Student: A tryptophan sits among glutamates and hydrophobic side chains on a helix of this target, a bacterial ArsR family transcriptional regulator.

The target sequence is: MADRKTLIREYKERPKPAGVFQVKNNANGKIYLASSLNVEGSLNKQEFMLSSGAHRNKALQADWKKFGRYQFTFEILQIVKITEDPGFNVKDELSLLEEIWLEELEPVGDKGYNVNEKIREV

The starting minibinder, 78 residues long, is: MFEELKERLKKILEELGDKVDFIYKRLAKATSFEELKKIVKTFARIFEKILRREGKKKPGLYELYEKFMEIYEEVMSQ

Backbone model:
Amino acid sequence: MADRKTLIREYKERPKPAGVFQVKNNANGKIYLASSLNVEGSLNKQEFMLSSGAHRNKALQADWKKFGRYQFTFEILQIVKITEDPGFNVKDELSLLEEIWLEELEPVGDKGYNVNEKIREV
Amino acid sequence: MFEELKERLKKILEELGDKVDFIYKRLAKATSFEELKKIVKTFARIFEKILRREGKKKPGLYELYEKFMEIYEEVMSQ
Repeated sequence: MADRKTLIREYKERPKPAGVFQVKNNANGKIYLASSLNVEGSLNKQEFMLSSGAHRNKALQADWKKFGRYQFTFEILQIVKITEDPGFNVKDELSLLEEIWLEELEPVGDKGYNVNEKIREV
Repeated sequence: MFEELKERLKKILEELGDKVDFIYKRLAKATSFEELKKIVKTFARIFEKILRREGKKKPGLYELYEKFMEIYEEVMSQ
């Protein structure tokens, strides 16, 4: 049986899910797409940065001010599936997943806030 | 023809797994060749990204891609 200190350490050290997420402006349909090695934390950070006026995407920040927070949704699109395959690399899988969603959503120009390059959020 | 092509595409998507589940869902909802054409164009670009990343590790993907391209050409000819 594992002791209590071992169980607590394992919980604190567990990997956080990597994934792809979006911030969607429901007023105009524009999407901000990004990936993160900690997708839950990065989504929370997006809303915090937008609320504080400090988001690095200026167009998204401007629309946040213009349309208000209730027009925006924050959604995890897909979590990287962890495997035991030899050579598995979560960063490589995340990069592929982000490329796939960029192709699907094309969140640039009139459709979004991206400049059609991958964005890794911390 | 339409339903037969949808079923062949579904089998290709099933072999690629979870990363293309959203395409599978789009395909299930498609009711016209115009929708099907849009789906296969997007899927072709995505499949090629998968091939670039995984083709050496999974050589069977090239054979699967050839089967997909046969379906692609049939869809685009409609």

How do they meet?

Tutor: All the structures and binding outcomes here are computed, and none is measured. The binder's second and third helices and a loop cover the target's Leu96, Ile100 and Trp101, while its basic side chains reach the target's Glu99, Glu103 and Glu104. Every change we discuss is in the binder.

Student: Phe22, in the second helix, rests on the target's Ile100, Trp101 and Glu104, and Lys49, in the third, on its Glu99 and Glu103. Is Phe22Tyr/Lys49Tyr likely to strengthen binding?

Tutor: No, it is predicted to weaken it greatly. The variant has no reliable placement on the target, so there are no new contacts to read. Losing a positive charge beside glutamates may hurt, but either tyrosine could be responsible.

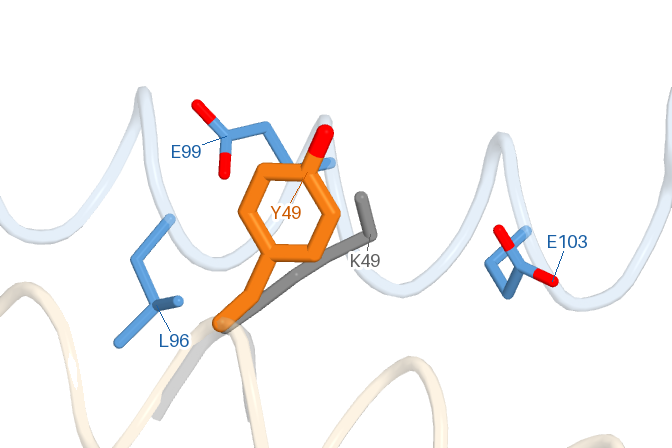
Lys49Tyr is overlaid on the earlier pose near target Leu96, Glu99 and Glu103, with the old side chain gray, the new one orange and target residues blue. Here and below, any dashes link polar atoms that lie close in one sampled model; the discussion ignores those that don't recur across predictions.

Student: Lys38, in the third helix, makes no lasting contact with the target. Is the Lys38Glu variant going to bind worse?

Tutor: No, about equally in the predictions. The glutamate also stays clear of the target, which probably explains why reversing the charge matters so little. The starting design remains the running best.

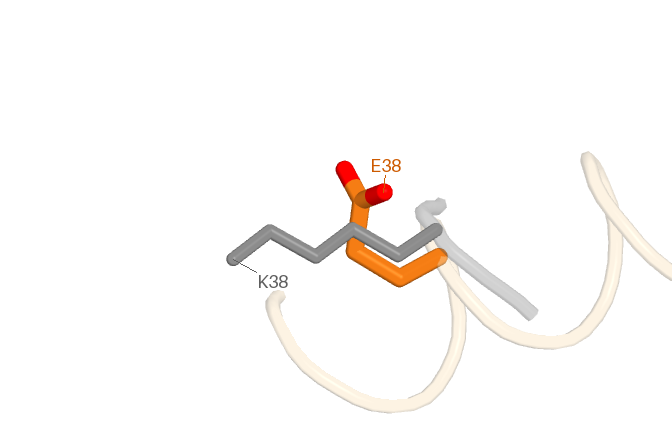
Lys38Glu is shown with no target residue near enough to draw.

Student: Arg45, in the third helix, forms a salt bridge with target Glu103, which binder Lys49 also touches. What is the expected effect of Arg45Tyr/Lys49Phe?

Tutor: It is expected to diminish binding sharply, and no dependable bound arrangement emerges. Two positive side chains become neutral rings, which plausibly suits this acidic surface poorly.

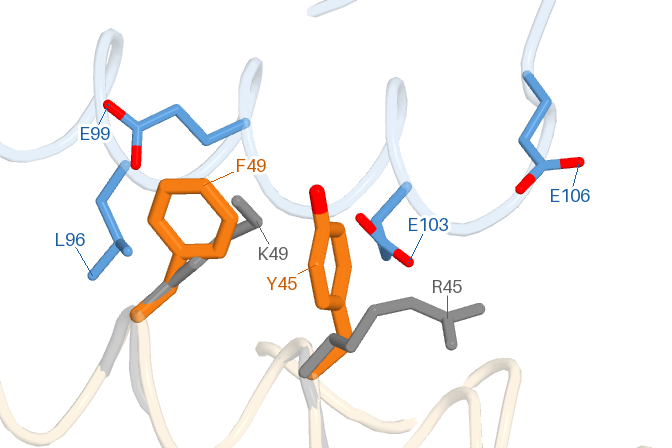
Arg45Tyr/Lys49Phe is overlaid on the earlier pose beside target Leu96, Glu99, Glu103 and Glu106.

Student: Arg45 has that salt bridge, while nearby Ile50 only grazes target Leu96 and Ile100. Is Arg45Ile/Ile50Leu likely to strengthen binding?

Tutor: No, the prediction is much weaker binding. Ile45 still touches target Glu103 and Leu50 settles against target Leu96, but the salt bridge is gone, and binder Lys49 no longer lies against its glutamates. The lost charge pairing is a likely cause, though the two changes are not separated.

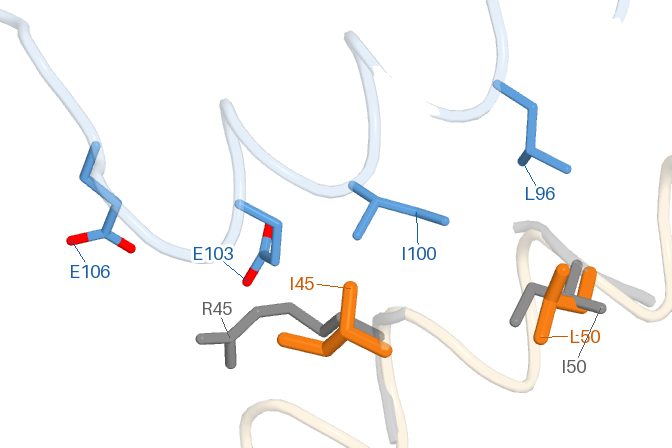
Arg45Ile/Ile50Leu appears with target Leu96, Ile100, Glu103 and Glu106.

Student: Phe22 lies against target Ile100, Trp101 and Glu104. Is the Phe22His variant going to bind worse?

Tutor: No, it is predicted to bind better, and it becomes the running best. His22 keeps the target's Trp101 and Glu104 but leaves Ile100. Binder Thr42 now touches target Glu104, while binder Asp18 loses its salt bridge to target Lys81. A smaller, polar ring may better suit a spot shared by a tryptophan and a carboxylate.

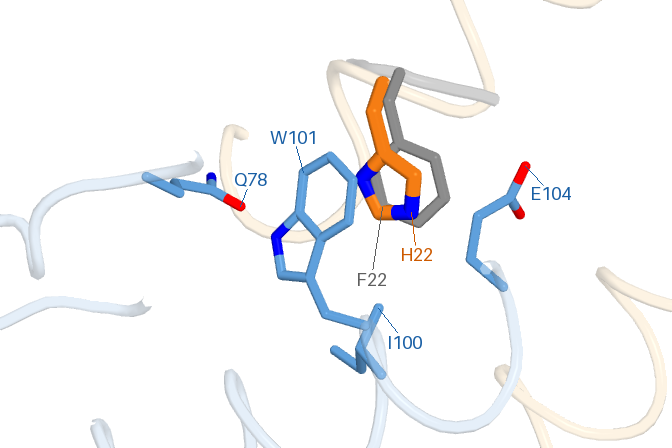
Phe22His is shown beside target Gln78, Ile100, Trp101 and Glu104.

Student: In the third helix, Arg53 hydrogen-bonds to the target's Ser95 and Asp92 backbone, rests on its Ser95 and Leu96, and pairs with its Glu99, but lies near its positive Lys118. Binder Glu54 also faces a like charge, target Glu93. What should I expect from Arg53His/Glu54His?

Tutor: Expect enhanced binding; both histidines join the running best. His53 hydrogen-bonds to the target's Asp92 and stays against Ser95 and Leu96, and His54 hydrogen-bonds to its Glu93. Binder Ile50 shifts from target Ile100 to Leu96, and binder Thr42 eases off target Glu104. Relieving two repulsions while providing hydrogen bonds may outweigh the lost salt bridge, though neither change can take the credit alone.

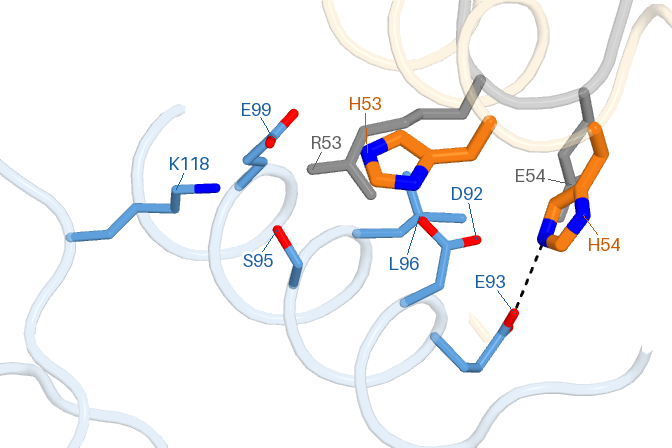
Arg53His/Glu54His appears with target Asp92, Glu93, Ser95, Leu96, Glu99 and Lys118.

Student: Ile46, midway along the third helix, sits against target Ile100 and Glu103. Is Ile46Glu likely to strengthen binding?

Tutor: No, it is predicted to weaken it severely. Glu46 reaches the same residues but brings a negative charge close to target Glu104, and binder Lys19 loses touch with target Ile100. A carboxylate probably fits badly between a hydrophobic side chain and other acids.

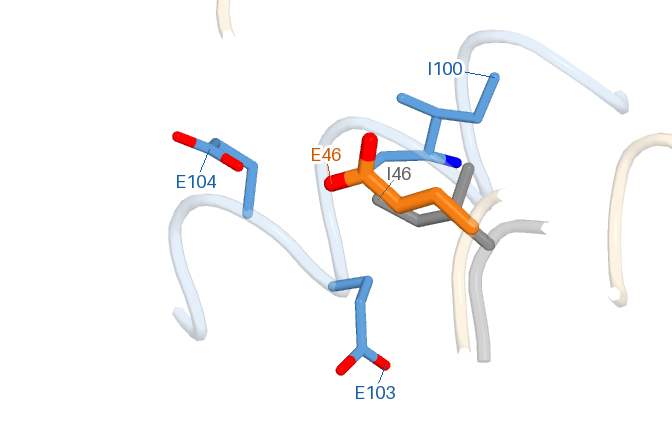
Ile46Glu is shown against target Ile100, Glu103 and Glu104.

Student: In the same helix, Thr42 only brushes target Glu103 and Glu104, and Lys57 hardly reaches Gly87 in a target loop. Is the Thr42Ala/Lys57Leu variant going to bind worse?

Tutor: Yes, far worse, by prediction. Ala42 has no stable contact, Leu57 leans on target Gly87, and binder His54 gains target Leu96, but binder His22 loses target Trp101. That loss, or removing a positive charge near an acidic surface, might explain it.

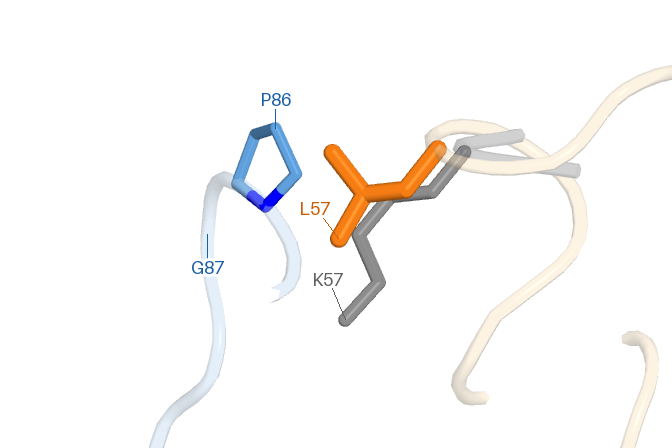
Lys57Leu appears beside target Pro86 and Gly87.

Student: His53 hydrogen-bonds to the target's Asp92 and touches its Ser95 and Leu96. In short, what is the expected effect of His53Lys?

Tutor: It is expected to diminish binding. Lys53 keeps only the Leu96 contact, and salt bridges from binder Lys49 to target Glu103 and binder Arg52 to target Glu99 disappear. The histidine's shape and hydrogen bonding seem to matter more here than a positive charge.

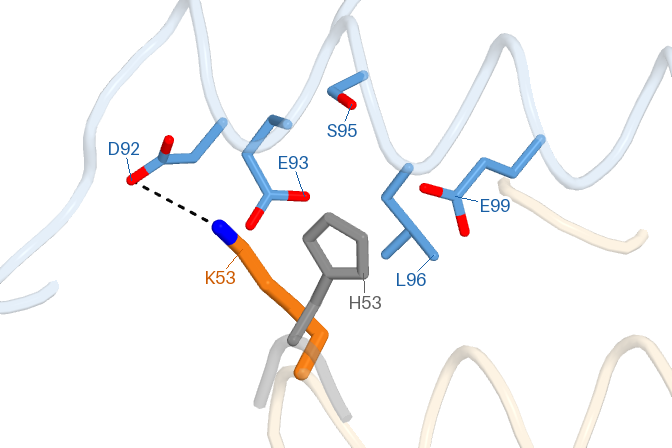
His53Lys is shown with target Asp92, Glu93, Ser95, Leu96 and Glu99.

Student: Back at Ile46, which rests on target Ile100 and Glu103, is Ile46Tyr likely to strengthen binding?

Tutor: No, modelled binding is far weaker. Tyr46 keeps both contacts and hydrogen-bonds to target Glu104, and binder Lys57 pairs with target Asp92. However, binder Lys19 comes off target Ile100, and binder His22 off target Trp101. The bulky ring may push its neighbours away from the hydrophobic patch, at a cost the new polar contacts cannot repay.

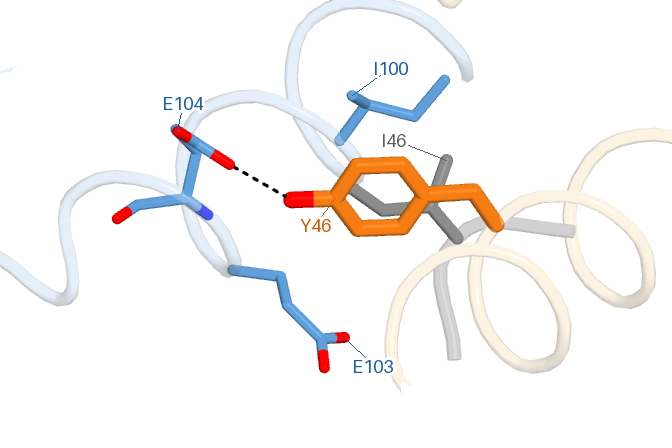
Ile46Tyr appears against target Ile100, Glu103 and Glu104.

Student: Arg45 lies along target Glu103 and pairs with its charge. Is the Arg45Lys variant going to bind worse?

Tutor: No, about equally, as computed. Lysine keeps both the packing and the salt bridge, suggesting that either long, positive side chain serves. The running best retains arginine.

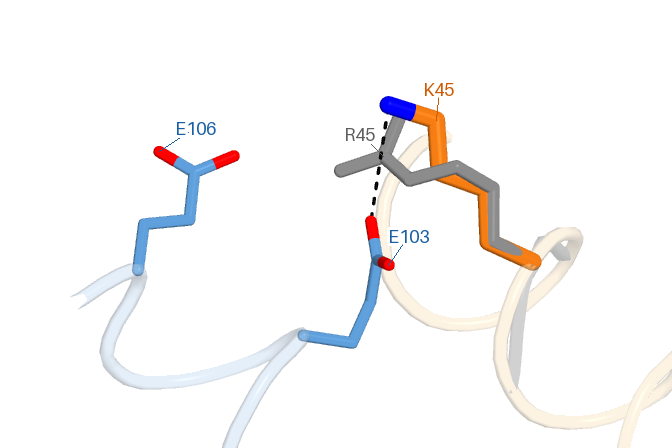
Arg45Lys is shown near target Glu103 and Glu106.

Student: Leu27, in the second helix, has no persistent target contact, and Arg52, in the third, forms a salt bridge with target Glu99. What is Leu27Ile/Arg52Lys expected to do?

Tutor: It is expected to enhance binding, and both changes enter the running best. Neither new residue holds a contact with the target, so the contacts do not explain the gain.

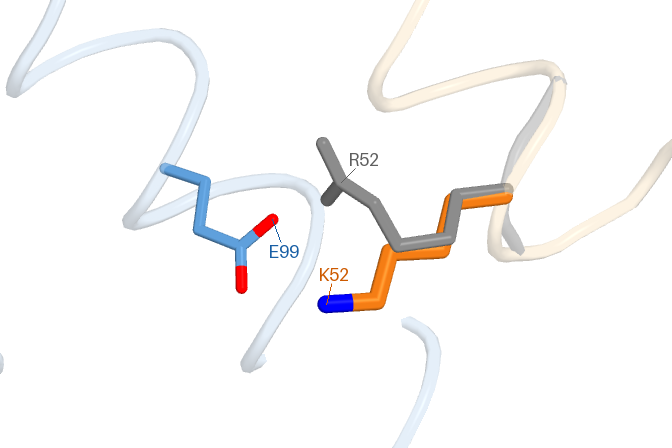
Arg52Lys appears with target Glu99.

Student: Arg26, in the second helix, rests on target Glu104 and makes a salt bridge to it. Is Arg26Lys likely to strengthen binding?

Tutor: No, it is predicted to be neutral, so arginine stays. Lys26 keeps the bridge without the packing, binder His22 gains a hydrogen bond to that glutamate, and binder Lys58 loses its bridge to target Asp85. Preserving the charge at position 26 is probably enough.

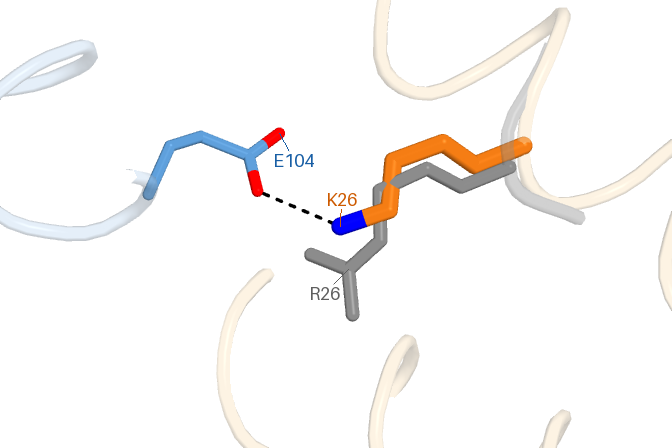
Arg26Lys is shown beside target Glu104.

Student: His22 touches target Trp101 and Glu104. In the running best, His53 hydrogen-bonds to the target's Asp92 and Glu99 and nestles against its Asp92, Ser95 and Leu96. Is the His22Lys/His53Phe variant going to bind worse?

Tutor: Yes, it is predicted to bind much worse. Both new residues touch the same partners, but Phe53 makes no hydrogen bonds. Target Glu104 gains contacts with binder Ile23 and Ile46 while losing its packing with Arg26, and binder Lys58 parts from target Asp85. The missing hydrogen bonds are a plausible cause, though Lys22 may contribute.

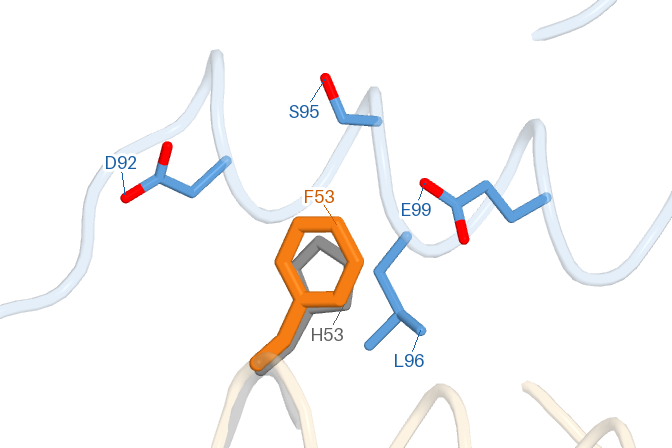
His53Phe appears with target Asp92, Ser95, Leu96 and Glu99.

Student: His53 has those hydrogen bonds, and His54 has one to target Glu93. What effect is expected from His53Ile/His54Met?

Tutor: Binding is expected to fall steeply. Ile53 touches only target Leu96, Met54 just skims target Glu93 and Leu96, and binder Lys58 again loses its salt bridge. These nonpolar side chains probably leave the target's acids without suitable partners.

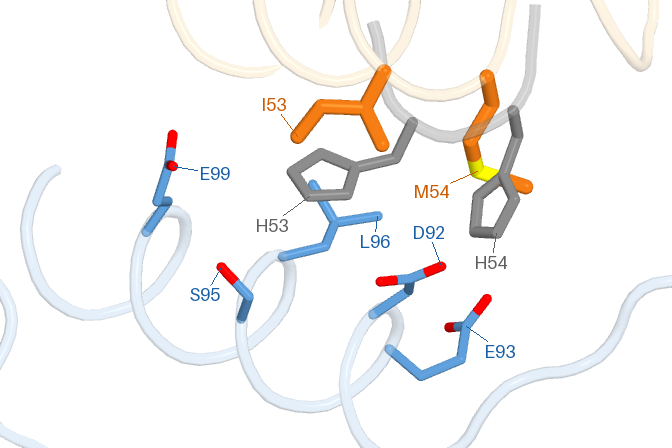
His53Ile/His54Met is shown with target Asp92, Glu93, Ser95, Leu96 and Glu99.

Student: Lys19, in a binder loop, pairs with the target's Glu93 and stretches across its Leu96 and Ile100, while His22 meets its Trp101 and Glu104. Is Lys19Met/His22Val likely to strengthen binding?

Tutor: No, the predicted effect is about neutral, and the pair is not kept. Both residues preserve the packing. The bridge to target Glu93 goes, while binder Asp18 regains one to target Lys81. Covering this patch may matter more than the exact side chains, although the two changes could offset each other.

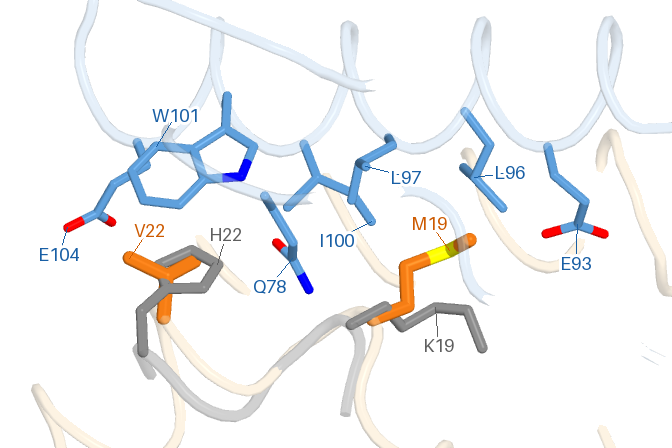
Lys19Met/His22Val appears with target Gln78, Glu93, Leu96, Leu97, Ile100, Trp101 and Glu104.

Student: Which design comes out best overall?

Tutor: The one carrying Phe22His/Leu27Ile/Arg52Lys/Arg53His/Glu54His. It is predicted to bind far better than the start, with a confidently modelled interface.

Its sequence is: MFEELKERLKKILEELGDKVDHIYKRIAKATSFEELKKIVKTFARIFEKILKHHGKKKPGLYELYEKFMEIYEEVMSQ

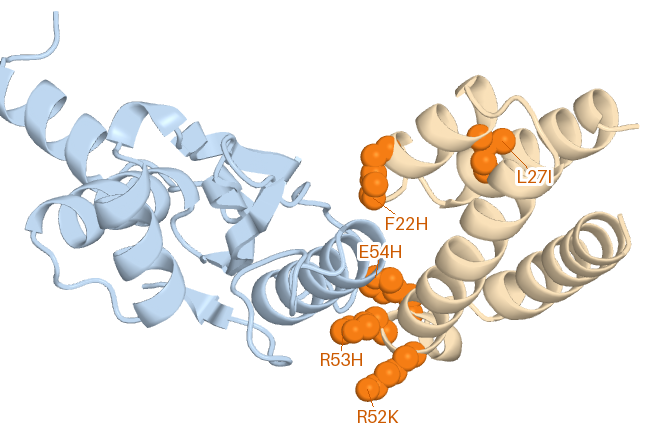
The whole final complex shows the target in pale blue and the binder in pale orange, with side chains that differ from the start as orange spheres.

Student: So what does this target want from a binder?

Tutor: The predictions favor covering its hydrophobic patch of Leu96, Ile100 and Trp101 with binder positions 19, 22, 46 and 50. Isoleucine suits 46, where an acid or a bulky tyrosine fares badly. Histidine beats phenylalanine at 22, and valine is tolerated there alongside methionine at 19.

Around that patch, they favor long, positive side chains at binder positions 26, 45 and 49, facing the target's Glu104, Glu103 and Glu99, with arginine or lysine serving at 26 and 45. Toward the target's Asp92 and Glu93, they favor hydrogen-bonding histidines at 53 and 54, and prefer histidine to lysine at 53 despite the surrounding acids.

They argue against trading the charged pair at 45 and 49, or that histidine pair, for hydrophobic residues, and against changes that add contacts while drawing the binder off the target's Trp101.